# Tuning a nanobody against a bacterial RimJ/RimL acetyltransferase

The surface this nanobody covers is a patchwork of loops, strands and helix edges, with charged side chains scattered among aromatic ones. It belongs to a bacterial protein N-acetyltransferase of the RimJ/RimL family.

Target sequence: MRIRNFVPSDAEYIIGWLSDEREFRLWCADRYDHFPIIADDIIERYFEDSKGGRFLPFTAEDENGSVIGHFILRYPSDDKAVLRLGFVILDKSARGKGFGCEMVGLAKKYASEVLNARKLTLGVFENNTSAYKCYLSAGFVPSGEYDSFQVFGENWKSIEMEVTF

Starting nanobody: EVQLVESGGGLVQPGRSLTLSCAASGFTIRGSDMGWYRQAPGKQRELVAAISPLRIKYADSVKGRFTISRDNAKNSIYLQMNSLRPEDTALYYCARMEDFFRSFSYFYWGQGTQVTVSS

Structure prediction before any mutation:
Amino acid sequence: MRIRNFVPSDAEYIIGWLSDEREFRLWCADRYDHFPIIADDIIERYFEDSKGGRFLPFTAEDENGSVIGHFILRYPSDDKAVLRLGFVILDKSARGKGFGCEMVGLAKKYASEVLNARKLTLGVFENNTSAYKCYLSAGFVPSGEYDSFQVFGENWKSIEMEVTF
Amino acid sequence: EVQLVESGGGLVQPGRSLTLSCAASGFTIRGSDMGWYRQAPGKQRELVAAISPLRIKYADSVKGRFTISRDNAKNSIYLQMNSLRPEDTALYYCARMEDFFRSFSYFYWGQGTQVTVSS
Repeated sequence: MRIRNFVPSDAEYIIGWLSDEREFRLWCADRYDHFPIIADDIIERYFEDSKGGRFLPFTAEDENGSVIGHFILRYPSDDKAVLRLGFVILDKSARGKGFGCEMVGLAKKYASEVLNARKLTLGVFENNTSAYKCYLSAGFVPSGEYDSFQVFGENWKSIEMEVTF
Repeated sequence: EVQLVESGGGLVQPGRSLTLSCAASGFTIRGSDMGWYRQAPGKQRELVAAISPLRIKYADSVKGRFTISRDNAKNSIYLQMNSLRPEDTALYYCARMEDFFRSFSYFYWGQGTQVTVSS
């Protein structure tokens, strides 16, 4: 697996990896005000968010050059030593094979070695058990903070996690 | 290059209403977390209301009286303040928030607009 910068044509892959509204909300939480979204919704958001150099979208490719994953790194504050991982998603065919943990490992490496971050943070819903386990095995630990998200008549708990370098 | 410009403050009698406006430039509010903060004389700045693309939350002291809203086309947020009380007297700030969950975290804010509630 290798990572590269996101390009607009990658947005259609991401759209295709979202099966239903529940998976969509596990992926984006409250970041979009509607479902379904189209590729242009992602392209427009990422174009605007990237203007300040504080939002960095990435695409993961397999050894054959096929697009298999996506994530972003962003600066949540003026402290350039702290980054946040978000919008983490894999192709359905790549799930359950360790590629998620490999991709998160590459995101950590890029954050620490290329961007010189001291800390990487994220939020994950506790009912997203496979993602939570992946982040634990990648060395993320719960910070003790959480958020509540009311969706589908349910209360989802988002766990804040972090890793230091 | 990020700018937040608040307006709509003033002097009003208790029980009256005001609408505050915040025009944003240099970023799009559609994907952002935005908030209204206030600072009363001699007090720390506190979150009043916050809005994400999908969610809204309020401080307990303003629930049922204040309404935050967003107009993505005008790249603006608003605070409708009803049933105003002397305790609502403060300098009101618009902010782009770092994290909707953490009310103490924000990234950019404006100069503020004064709201004074007095007979």

All structures here are computed, and every effect on binding is a prediction rather than a measurement. Numbering runs sequentially along each chain, without an antibody scheme. Each variant is compared with the reference, meaning the best design so far.

At the start, the binder's CDR1 and CDR2 meet the target loop containing D30 and R31, and CDR2 also reaches the target strand at D147 to F149. CDR3 lies across target E145, E160, P76 and S77. Both chains have a D33, so watch which is meant.

## G31→N and E98→L

Combining G31→N in CDR1 with E98→L in CDR3 is predicted to improve binding. The asparagine keeps glycine's backbone hydrogen bond to target R45 and adds contact with target Y32. Where the glutamate rests only against target P76, leucine also reaches R54 and S77 and makes a backbone hydrogen bond to R74. Fuller packing is a plausible explanation, though neither substitution can be credited separately. Both are carried forward.

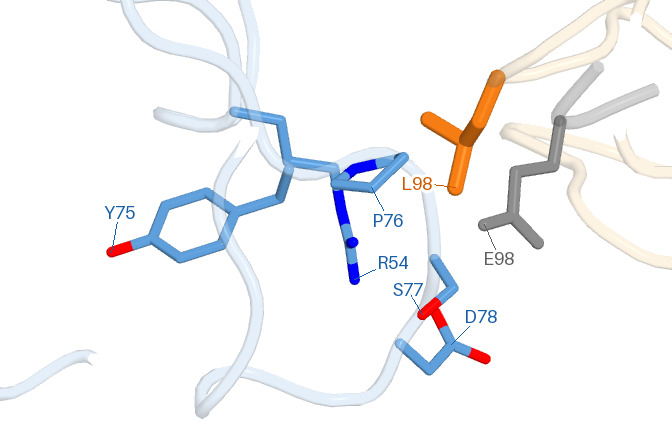
E98→L beside target R54, P76 and S77, with the old side chain gray, the new one orange and target residues blue. In every panel, a dashed line is a polar contact in that particular model; some don't hold up in repeat predictions, and the text doesn't count them.

## P53→N

Predicted affinity is higher with P53→N in CDR2. Proline lies against the target loop from D30 to D33 but cannot donate a hydrogen bond. Asparagine touches less of that loop, yet bonds to the backbone of target D30, while binder N31 gains a bond to the backbone of target D33. The loop seems to suit an amide partner, and this variant becomes the reference.

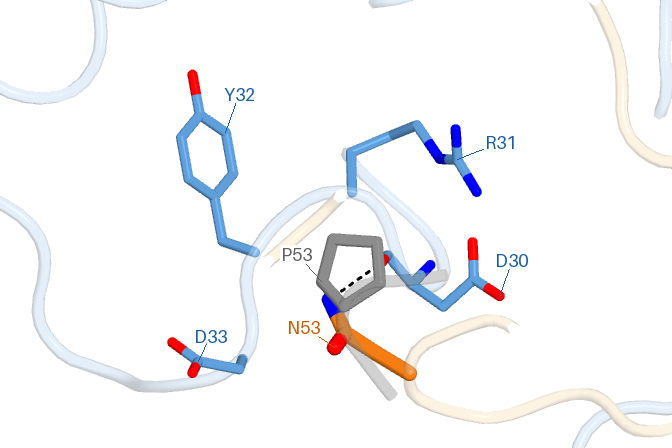
P53→N against the target loop from D30 to D33.

## F101→R

F101→R in CDR3 leaves predicted affinity about the same. Phenylalanine lies against target E145, D147 and E160, whereas arginine forms salt bridges with E145 and E160. It also comes close to target R84, and that repulsion, or the cost of stripping water from the charges, may cancel the benefit. The reference stays.

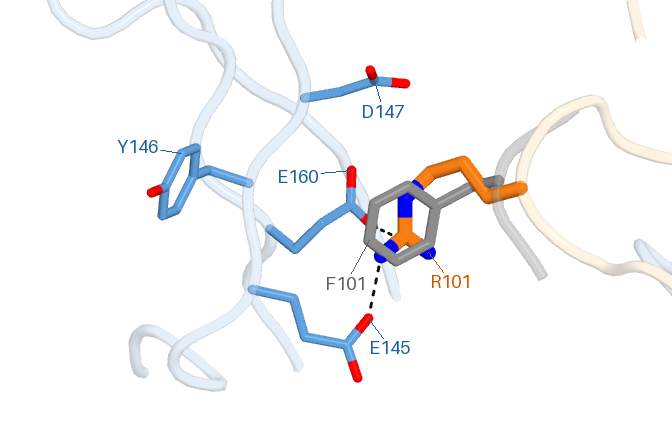
F101→R near target E145, D147 and E160.

## D33→Y

The CDR1 substitution D33→Y is expected to hurt. The binder's aspartate forms a salt bridge with target R31. Tyrosine instead leans on target D30 and R31 and hydrogen-bonds to D30, which apparently does not repay the lost charge pair. The aspartate is kept.

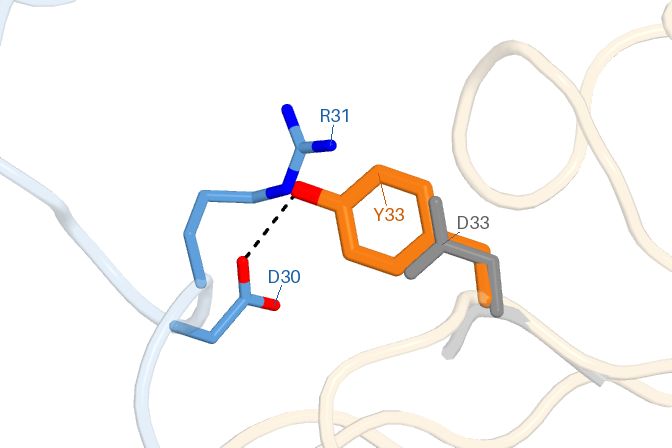
Binder D33→Y beside target D30 and R31.

## D33→Y, F101→R and R102→H

With D33→Y in CDR1 joined by F101→R and R102→H in CDR3, the modelled interaction is essentially unchanged. Tyrosine again gives up the salt bridge to target R31, although it now hydrogen-bonds there. Binder R101 pairs with target E145, D147 and E160, while position 102 leaves E145 for target P76 and S77. Since tyrosine alone is unfavorable, the CDR3 pair may be compensating. Nothing is carried forward.

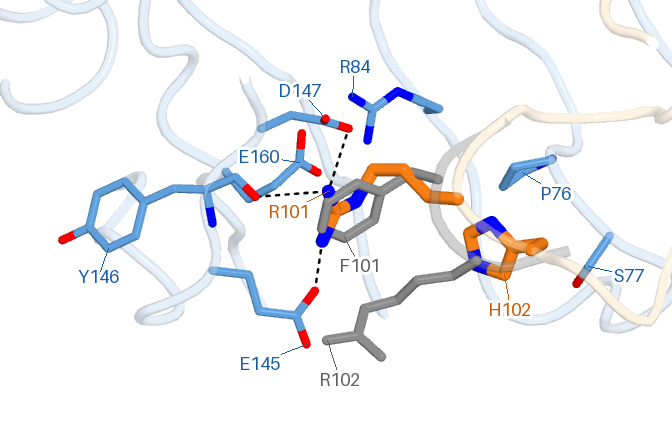
F101→R and R102→H among target P76, S77, E145, D147 and E160.

## S105→V and Y106→V

The modelled interface deteriorates sharply with S105→V and Y106→V in CDR3. Valine 105 keeps serine's contact with target S77 and adds target R54, and position 106 has no lasting contact before or after. These local changes explain little. Farther away, binder L54 loses its contact with target R25 and its backbone bonds to D30 and Q150, so the valines may alter how the whole nanobody sits. Both are dropped.

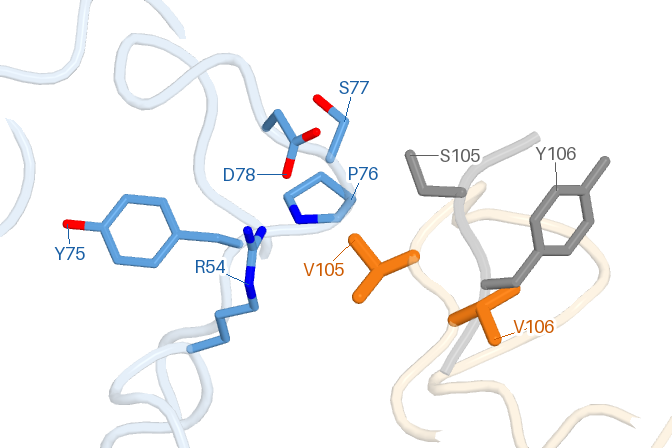
S105→V and Y106→V near target R54, P76 and S77.

## R30→N, N31→S and N53→S

Predicted affinity is much lower when R30→N and N31→S in CDR1 accompany N53→S in CDR2. The salt bridge from binder R30 to target D33 becomes a neutral hydrogen bond. The serines preserve the bonds to the target backbone, but position 31 no longer touches target R31 and Y32, and position 53 loses its packing against target D30. Lost charge and thinner packing could both contribute, and the reference stands.

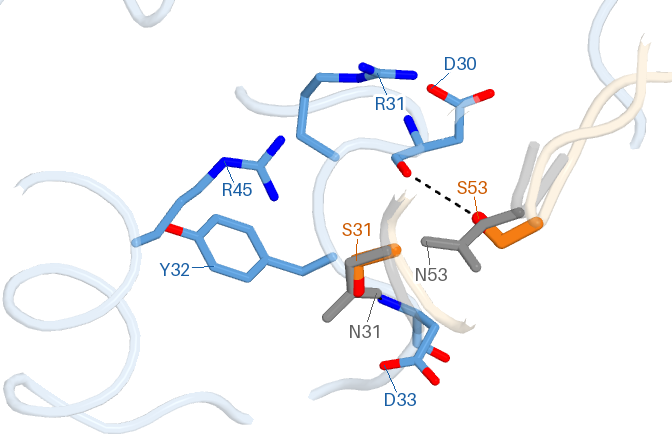
N31→S and N53→S along target D30, R31, Y32 and D33.

## R30→H and R55→K

R30→H in CDR1 plus R55→K in CDR2 is predicted to impair binding severely. Histidine hydrogen-bonds to target D33 in place of a salt bridge. Lysine still pairs with target D147, but lacks arginine's bridge to target D30 and its contact with F149, perhaps because a small ammonium group cannot span what a broad guanidinium does. Binder L54 also loses its backbone bond to target Q150. Both arginines stay.

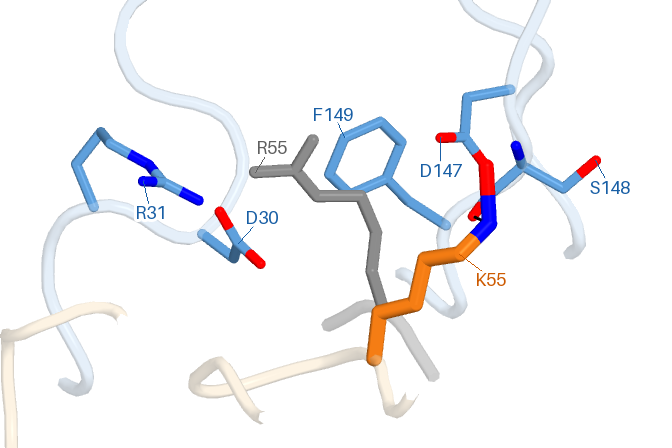
R55→K near target D30, D147, S148 and F149.

## N31→G, N53→S and R102→Y

The modelled interaction gets weaker with N31→G, N53→S and R102→Y, one in each CDR. Glycine recovers the backbone bond to target R45 but gives up the contacts with target R31, Y32 and D33. Serine largely reproduces the contacts of binder N53, and tyrosine trades a salt bridge with target E145 for contact with P76. The loss at position 31 is a reasonable suspect, but it is not isolated. None is adopted.

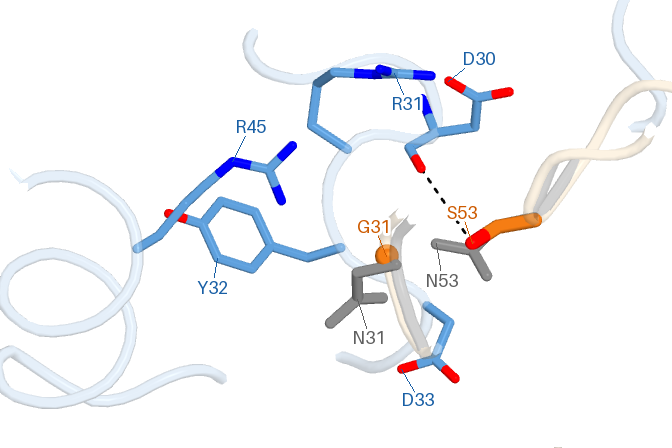
N53→S and N31→G with target D30 to D33 and R45.

## T28→S and F101→R

Pairing T28→S in CDR1 with F101→R in CDR3 makes no appreciable difference to predicted binding. Neither threonine nor serine at 28 holds a stable contact here. Arginine replaces the phenyl ring's packing with salt bridges to target E145, D147 and E160 and a bond to the Y146 backbone, still with target R84 nearby. More polar contacts need not mean a net gain, and the reference is retained.

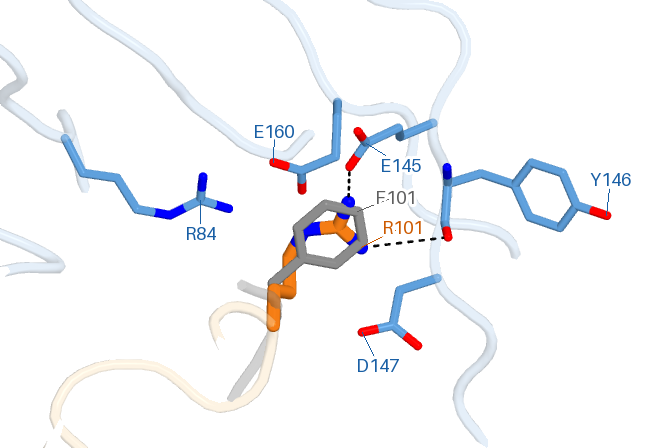
F101→R beside target R84, E145, Y146, D147 and E160.

## R102→H

On its own, R102→H in CDR3 is expected to neither help nor hurt. The salt bridge to target E145 gives way to contact with target P76. Elsewhere, binder R96 pairs with target E48 and binder S105 bonds to the backbone of target D78. The original bridge looks replaceable, but the reference does not change.

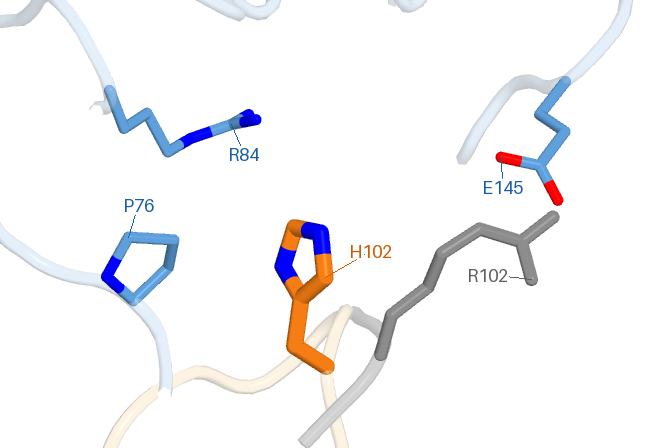
R102→H near target P76, R84 and E145.

## S52→Y, L54→V and F101→P

S52→Y and L54→V in CDR2, together with F101→P in CDR3, are expected to hurt badly. In the reference, binder S52 bonds to target D30, L54 nestles among target R25, D30, F149 and Q150, and F101 covers the acidic patch around target E145. The variant cannot be placed reliably, so its contacts are unknown. Crowding by tyrosine or backbone strain from proline are only guesses, and all three substitutions are discarded.

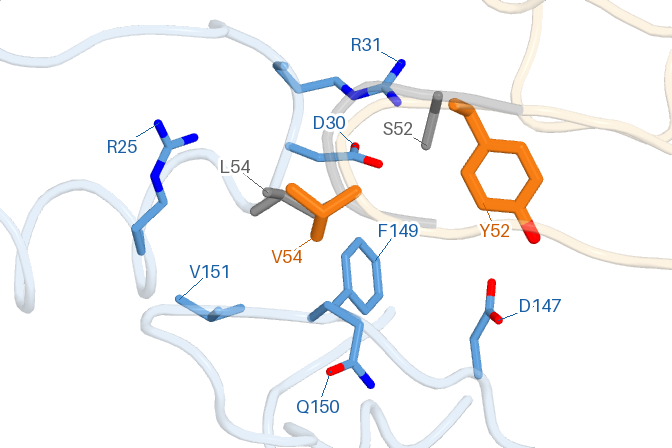
L54→V and S52→Y, overlaid on the reference pose, near target R25, D30, F149 and Q150.

## F100→V

With F100→V in CDR3, predicted affinity is far lower. Phenylalanine only grazes target D147 and valine makes no persistent contact, so direct interactions do not account for the size of the effect. Binder L54 again loses target R25 and its backbone bonds to D30 and Q150. The ring may support the shape of the binding loops, and it is kept.

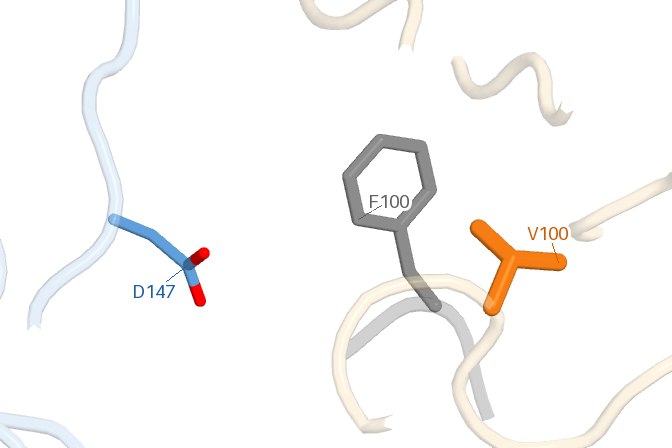
F100→V next to target D147.

## R30→Y and S105→F

The modelled interaction becomes much weaker with R30→Y in CDR1 and S105→F in CDR3. Tyrosine cannot replace the salt bridge to target D33, and phenylalanine adds bulk where serine sits against target S77. Either could be responsible, but there is no trustworthy bound arrangement to inspect. Neither is retained.

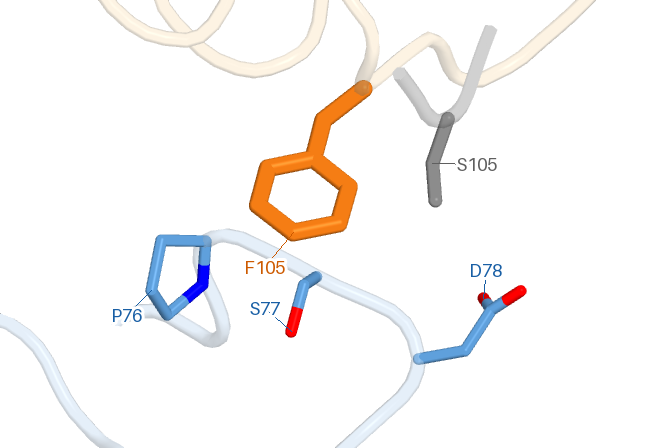
S105→F by target P76, S77 and D78.

## R55→Y and D99→N

Making R55→Y in CDR2 and D99→N in CDR3 is predicted to impair binding greatly. Binder R55 normally bridges target D30 and D147, while binder D99 pairs with target R74 and touches P76. Both replacements are neutral, so lost charge pairing is a likely cause, although the variant's position on the target is too uncertain to confirm it. The reference holds.

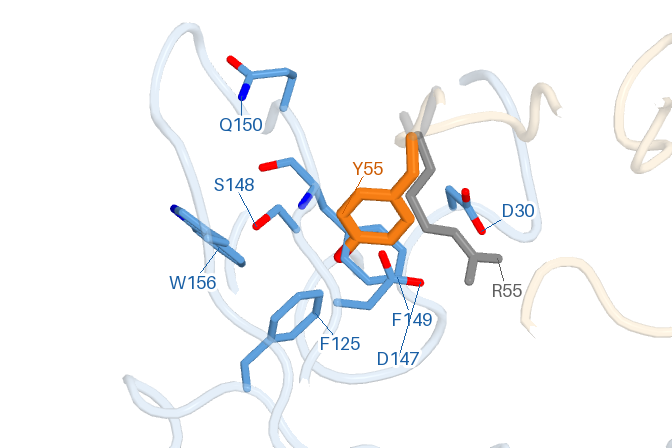
R55→Y, superimposed on the reference pose, with target D30, D147 and F149.

## D33→Y and L54→Y

D33→Y in CDR1 with L54→Y in CDR2 makes the modelled interface deteriorate markedly. Position 33 again loses its salt bridge to target R31. Tyrosine 54 hydrogen-bonds to target R25, but gives up leucine's contacts with target F149 and Q150, including the backbone pairing. The drop exceeds that of D33→Y alone, suggesting that the larger ring fits poorly at 54. Both are set aside.

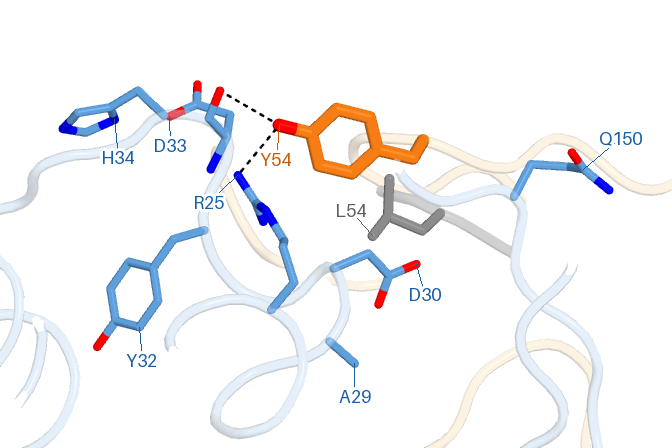
L54→Y among target R25, D30 and Q150.

## F101→R, R102→H and F107→D

Predicted affinity is higher with F101→R, R102→H and F107→D, all in CDR3. In place of phenylalanine's packing, R101 forms salt bridges with target E145, D147 and E160 and bonds to the Y146 backbone, despite nearby R84. Position 102 moves from target E145 to P76 and S77. Position 107 has no stable target contact as either residue, so contacts do not reveal its role.

The substitutions at 101 and 102 are each neutral alone. They may cooperate by leaving the acidic patch to a single arginine, or the aspartate may act indirectly through charge or loop shape. All three are carried forward.

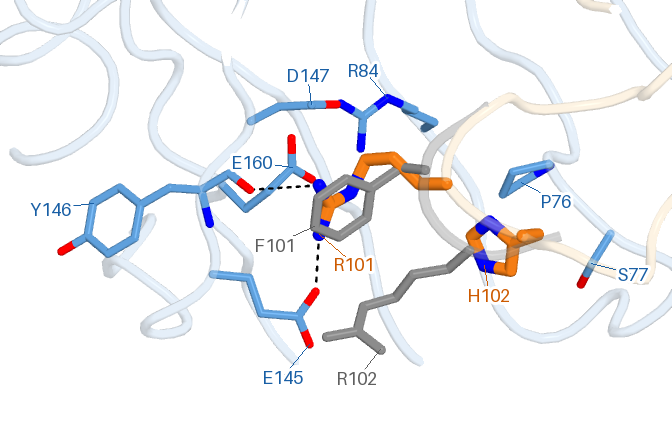
F101→R and R102→H with target P76, S77, R84, E145, D147 and E160.

## The resulting design

That last variant is the best overall, carrying G31→N, P53→N, E98→L, F101→R, R102→H and F107→D. Its predicted binding is far better than that of the starting nanobody, and its interface is modelled with confidence.

Final sequence: EVQLVESGGGLVQPGRSLTLSCAASGFTIRNSDMGWYRQAPGKQRELVAAISNLRIKYADSVKGRFTISRDNAKNSIYLQMNSLRPEDTALYYCARMLDFRHSFSYDYWGQGTQVTVSS

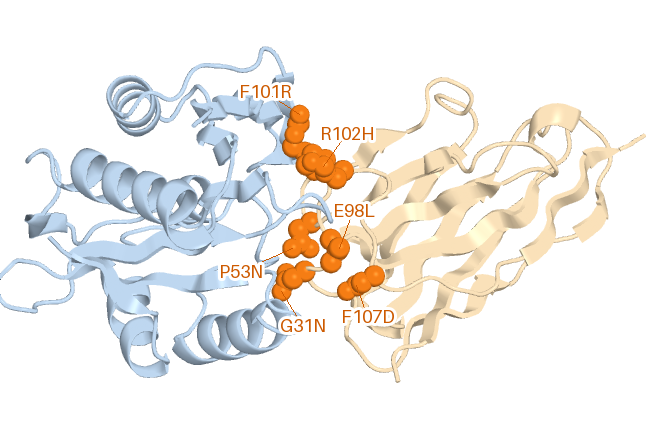
The final complex, with the target pale blue, the binder pale orange and side chains that differ from the start as orange spheres.

## What this target wants from a binder

Around the target loop from D30 to D33, the predictions favor complementary charges and hydrogen bond donors. Binder R30 pairs with target D33, binder D33 with target R31, and binder R55 with target D30 and D147. Asparagines at binder positions 31 and 53 bond to the loop's backbone, with a small serine at 52 alongside.

They also favor leucine at binder position 54, with its backbone paired to target Q150. That pairing disappears in several of the poorest variants, whereas its backbone bond to target D30 is absent even from the best design.

In CDR3, the preferred arrangement puts leucine 98 against target R54, aspartate 99 by target R74 and serine 105 against target S77. Arginine 101 on the acidic patch, histidine 102 on target P76 and S77, and aspartate 107 are favored as a set.

The predictions argue against neutralizing binder positions 30, 33, 55 and 99 or adding bulk at 52, 54 and 105, though most of that evidence comes from combined substitutions. They also favor keeping binder F100, which appears to matter despite hardly meeting the target.